The target is a clan AA aspartic protease from the Cyanobacteriota/Melainabacteria group, and the sequence used may be only one domain of it. The binding site centres on a β-strand, with neighbouring strands, loops and a helix around it.

Target sequence: MYLRKTKSITGQFDEAGRVLLPVTLMASDGFELIVEALVNLEFTGALVLPESLARSIGWRCLGARRVQIGNHVELLHHYIGVMSLGGTTQTVVALGSYRNVAEVGHKLLSGRRLTVDFARQSVIVEEVV

Starting nanobody (VHH): DVQLVESGGGLVQPGGSLRLSCAASGRTYSNLLMGWFRQAPGKAREFVVAIDYFGTTKDAVSLEGRFTISRDNAKNTVYLQINSLRPEDTAVYYCASGNRVSLFRAPDESTYNYWGQGTLVTVSS

Residues are numbered sequentially along each chain, not by an antibody scheme, and mutations always refer to the binder. Every structure and every change in binding described here is computed, not measured.

## Variant 1: Y29W and F104Y

Binder Tyr29, in CDR1, packs against target Ala27, Asp29, Phe31 and Ile57 and hydrogen-bonds to Asp29. Phe104, in CDR3, rests on target Gln12, Leu20 and Glu36. The variant is expected to bind about as well as the start, which remains the running best. Trp29 trades target Asp29 for Ser56, while Tyr104 hydrogen-bonds to target Gln12 but leaves Leu20, so gains and losses may cancel.

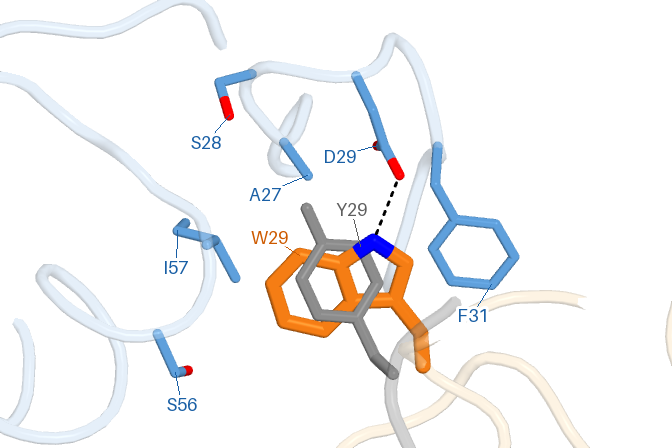
Y29W, with the old side chain in gray, the new one in orange, and target residues including Asp29, Phe31 and Ile57 in blue. These views use one predicted model apiece and draw its polar contacts as dashes; the text goes by what most predictions agree on, which may be fewer bonds.

## Variant 2: Y29D and L32F

Tyr29 changes along with CDR1's Leu32, which lies against target Phe31 and Leu33. The result is expected to be a much weaker binder. Phe32 keeps those partners and adds target Leu53, but the new aspartate sits near the target's own Asp29. Charge repulsion and lost packing are plausible causes.

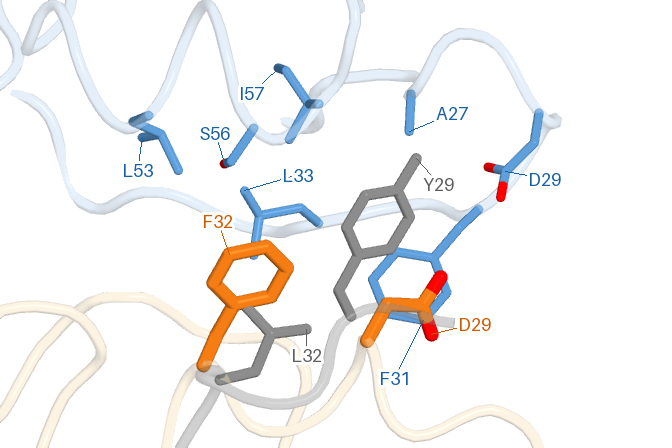
Y29D and L32F with target Asp29, Phe31, Leu33 and Leu53.

## Variant 3: Y53E and F54Q

In CDR2, Tyr53 packs on target Ser52 and Leu53 and hydrogen-bonds to their backbone and to Ser56. Phe54 touches target Pro50 and Asn100. A far weaker binder is expected. No reliable pose emerges, though flexible polar side chains are probably poor substitutes for two rings on this surface.

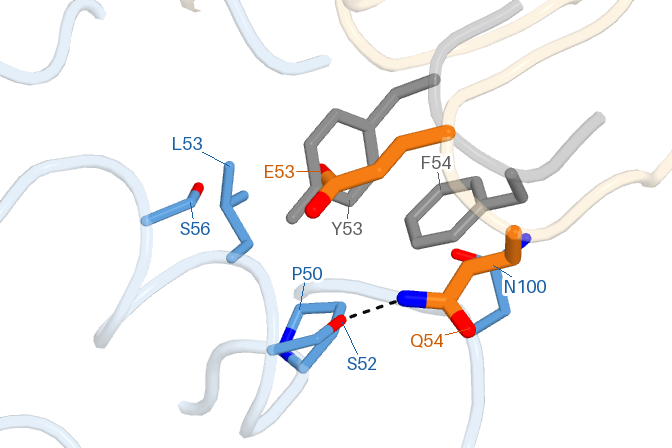
Y53E and F54Q with target Pro50, Leu53, Ser56 and Asn100.

## Variant 4: Y29N and R100K

Tyr29 gives up its ring beside target Phe31, and lysine replaces CDR3's Arg100, which packs on target Ile34 and forms a salt bridge with Glu36. This pair is expected to make a much weaker binder. Its placement is uncertain, so contacts cannot say which mutation matters.

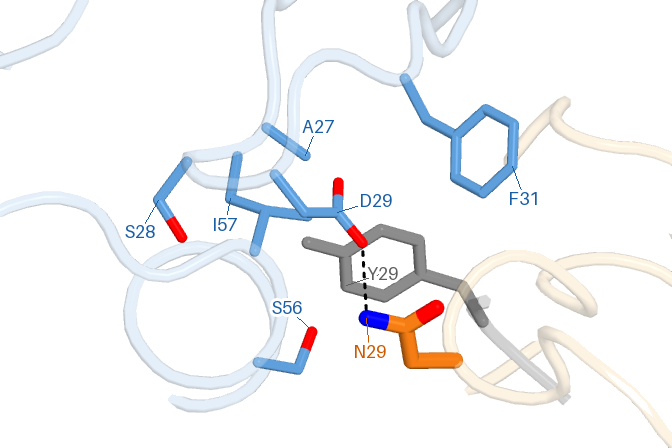
Y29N with target Ala27, Asp29, Phe31 and Ile57.

## Variant 5: Y53I and F104Y

Tyr53 lies along the target helix at Ser52 to Ser56, and Phe104 covers target Leu20. The variant is expected to be a weaker binder. Ile53 only grazes target Ser56, while Tyr104 packs on target Gln12 and Leu20. Since F104Y was tolerated in variant 1, the lost helix contacts are the likelier cause.

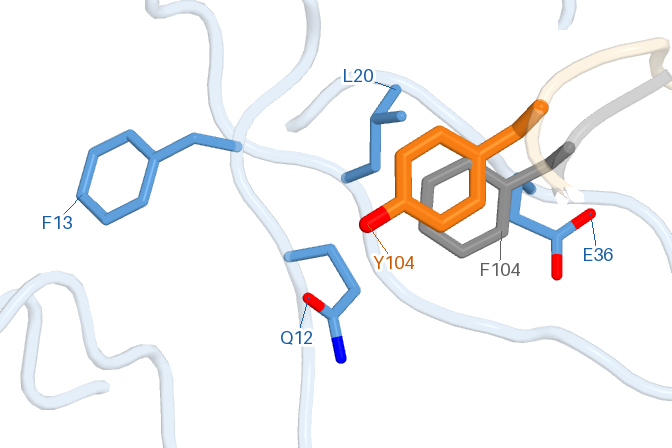
F104Y with target Gln12, Phe13, Leu20 and Glu36.

## Variant 6: N99L and R105Y

In CDR3, Asn99 packs on target Phe31, hydrogen-bonds to the Glu32 backbone and pairs backbone to backbone with Ile34. Arg105 just brushes target Gln12. Here a much weaker binder is expected. The complex cannot be modelled with confidence, but leucine's inability to form side-chain hydrogen bonds may contribute.

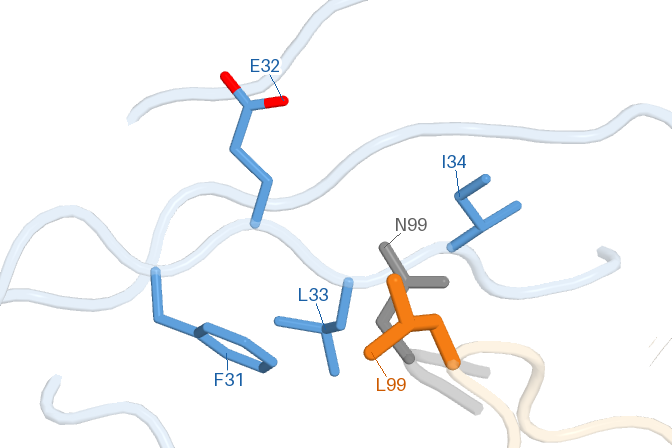
N99L with target Phe31, Glu32, Leu33 and Ile34.

## Variant 7: Y29L and S102T

Tyr29 spans target Ala27 to Ile57 in space, whereas CDR3's Ser102 hardly reaches target Glu36. The variant is expected to be a stronger binder and becomes the running best, carrying both mutations forward. Leu29 settles on target Leu33 and Ser56, and Thr102 hydrogen-bonds to target Glu36. Threonine's branching may hold its hydroxyl in place, though either mutation could supply the gain.

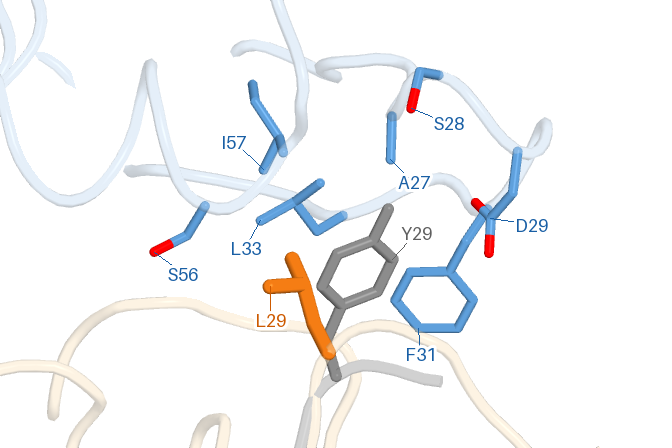
Y29L with target Asp29, Phe31, Leu33 and Ser56.

## Variant 8: L32F and N99S

Leu32 and Asn99 both lean on target Phe31. Against the new running best, this is expected to be a far weaker binder. Phe32 retains its packing. Ser99 keeps the backbone bond to target Ile34 but loses Phe31, and binder Leu29 loses its contacts. Serine may be too short, or the added ring may crowd CDR1.

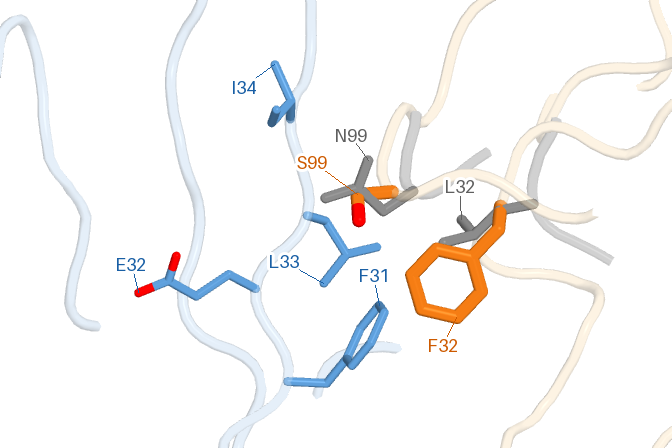
N99S and L32F with target Phe31, Glu32, Leu33 and Ile34.

## Variant 9: L29Y and R100Y

Leu29, on target Leu33 and Ser56, reverts to tyrosine, and Arg100, on target Ile34 and Glu36, also becomes tyrosine. A stronger binder is expected, and this becomes the running best with Thr102 retained. Tyr29 regains its original contacts, Tyr100 packs on target Ile34, and Thr102 bonds to the target Glu36 backbone. Arg100's salt bridge appears dispensable, perhaps because binder Arg105 pairs with Glu36 in this design.

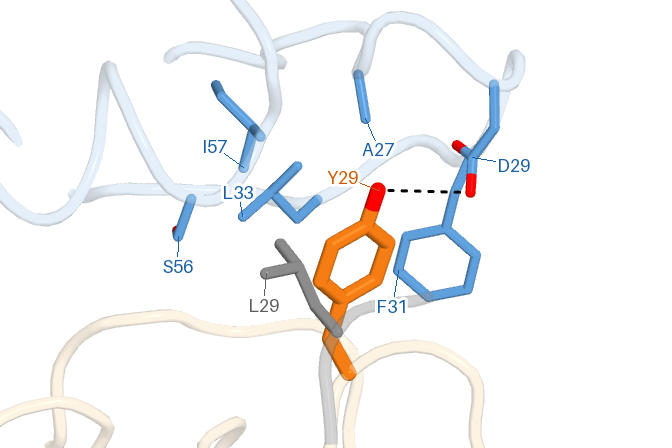
L29Y with target Ala27, Asp29, Phe31 and Ile57.

## Variant 10: L32M and R105N

Leu32 packs on target Phe31 and Leu33, and Arg105 forms the salt bridge to target Glu36. The variant is expected to be a much weaker binder. Met32 holds only Phe31, Asn105 makes no lasting contact, and Tyr29 slips off target Ala27 and Asp29. Looser packing and the lost charge pair could both contribute.

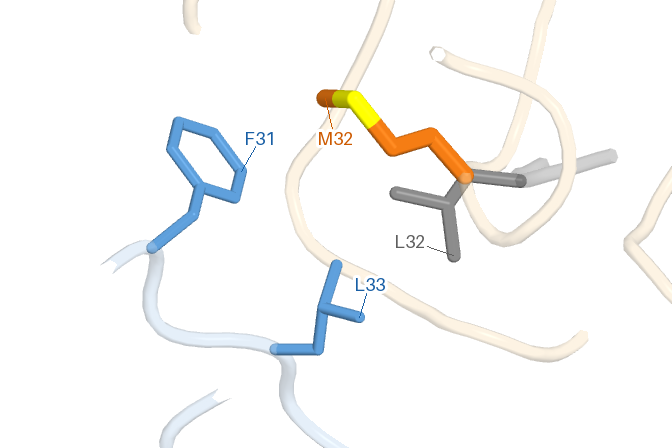
L32M with target Phe31 and Leu33.

## Variant 11: Y29Q and R105F

Tyr29 hydrogen-bonds to target Asp29, and Arg105 pairs with target Glu36. With both replaced, a weaker binder is expected. Gln29 finds no steady partner. Phe105 packs on target Gln12 and Glu36, which may partly offset the missing salt bridge.

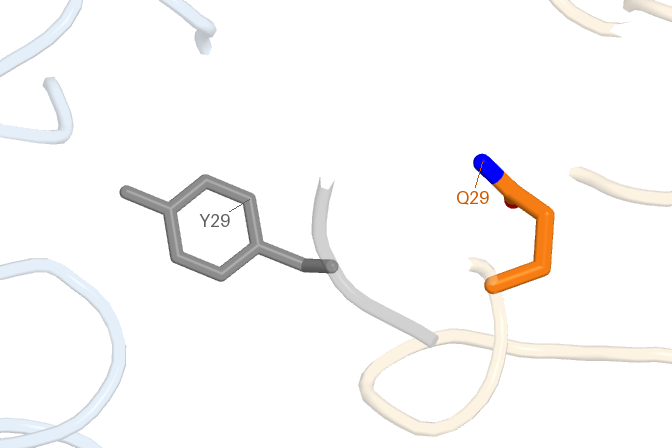
Y29Q, with the old binder laid onto the new pose and no target residue near enough to draw.

## Variant 12: Y29G and N99D

Tyr29 and Asn99 each touch target Phe31. This combination is expected to be a far weaker binder. There is no trustworthy pose to inspect, but glycine removes the ring's packing, and aspartate could be repelled by nearby target Glu32.

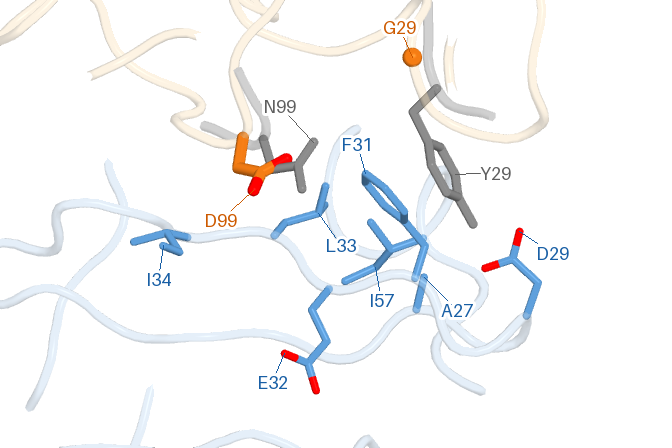
N99D and Y29G with target Asp29, Phe31, Glu32 and Ile34.

## Variant 13: F54L and N99S

Phe54 sits on target Pro50 and Asn100, and Asn99 on target Phe31 and the Ile34 backbone. The expectation is a much weaker binder. Leu54 loses Pro50, and neighbouring Tyr53 loses its bond to target Ser56. Ser99 stays with Ile34 but again leaves Phe31, suggesting that backbone pairing alone is insufficient.

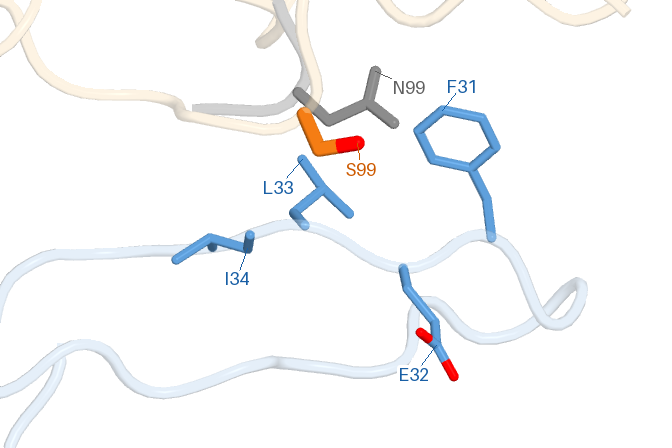
N99S with target Phe31, Glu32, Leu33 and Ile34.

## Variant 14: Y29F and L32S

Tyr29 loses the hydroxyl that can bond to target Asp29, and Leu32, on target Phe31 and Leu33, becomes small and polar. The variant is expected to be a much weaker binder. Neither new residue stays in contact with the target, so the two may normally anchor CDR1 together.

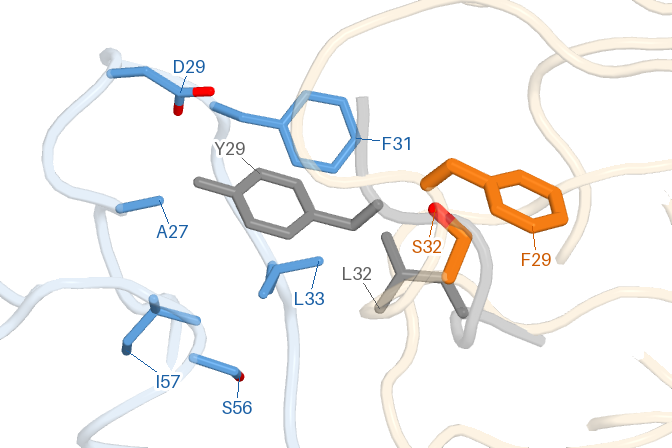
Y29F and L32S with target Asp29, Phe31, Leu33 and Ile57.

## Variant 15: V101S and F104P

CDR3's Val101 packs on target Leu33, Val35 and Leu53 and pairs with the Ile34 backbone. Phe104 now covers target Gln12, Phe13, Asp14, Leu20 and Glu36. A far weaker binder is expected. The pose shifts, with Ser101 keeping only the backbone bond and Pro104 only Gln12. Lost hydrophobic burial is the likely reason.

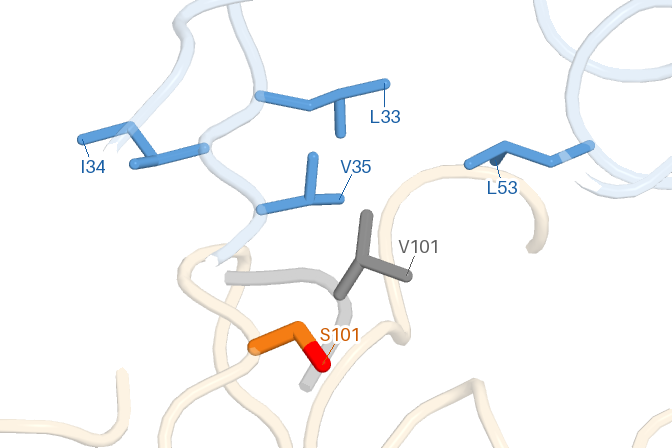
V101S with target Leu33, Ile34, Val35 and Leu53.

## Variant 16: Y29L and Y100F

Tyr29 lies on the target patch around Phe31, and Tyr100 on target Ile34. This is expected to be a much weaker binder. Phe100 still packs on Ile34, but Leu29 makes no steady contact and Thr102 loses its bond to the target Glu36 backbone. Only position 100 differs from variant 7, hinting that a polar group helps there, although Tyr100's contacts do not show why.

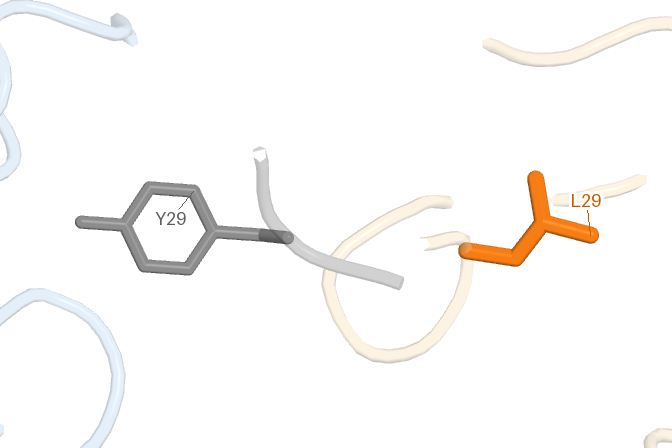
Y29L, with the old binder overlaid on the new pose and no target residue close enough to show.

## Variant 17: Y29W and T102P

Tyr29 packs beside target Phe31, and Thr102 hydrogen-bonds to the target Glu36 backbone. The variant is expected to be a far weaker binder. No dependable pose is found. Tryptophan was tolerated in variant 1, so suspicion falls on proline, which cannot donate a hydrogen bond and may distort CDR3.

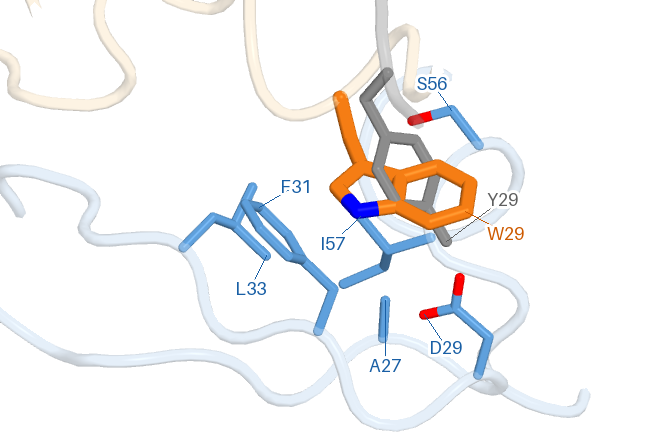
Y29W with target Ala27, Asp29, Phe31 and Ile57.

## The best design and what the target wants

Variant 9 is the best overall. It differs from the start by R100Y and S102T, has a confidently modelled interface and is expected to be a stronger binder.

Final sequence: DVQLVESGGGLVQPGGSLRLSCAASGRTYSNLLMGWFRQAPGKAREFVVAIDYFGTTKDAVSLEGRFTISRDNAKNTVYLQINSLRPEDTAVYYCASGNYVTLFRAPDESTYNYWGQGTLVTVSS

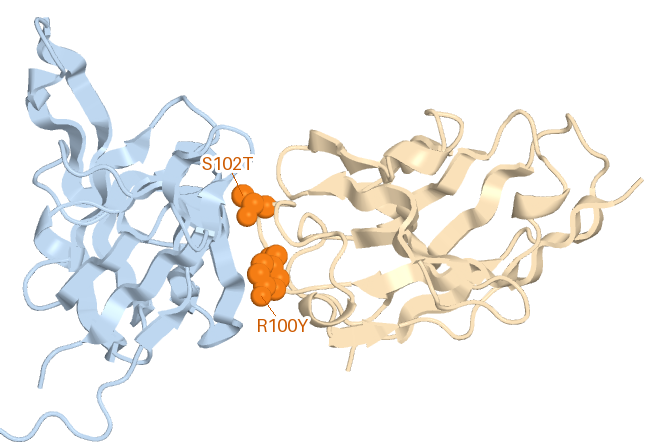
The final complex, with the target in pale blue, the binder in pale orange and the side chains that differ from the start as orange spheres.

The predictions favor a CDR3 that pairs with the target strand at Ile34 through binder Asn99 and Val101, with the valine filling the hydrophobic patch of target Leu33, Val35 and Leu53. They favor tyrosine at binder position 100, a hydrogen-bonding threonine at 102 and a positive Arg105 near target Glu36, and an aromatic ring at 104 by target Gln12 and Leu20.

In CDR1, they favor Leu32 against target Phe31 and Leu33, and tyrosine at 29, where tryptophan or leucine suits only some combinations. In CDR2, they favor Tyr53 on the helix and Phe54 on target Pro50.

Because mutations come in pairs, these preferences are inferences. The predictions argue against acidic residues near target Asp29 or Glu32, small or polar replacements for the packing residues, swapping out Asn99 or Leu32, and proline at binder positions 102 or 104.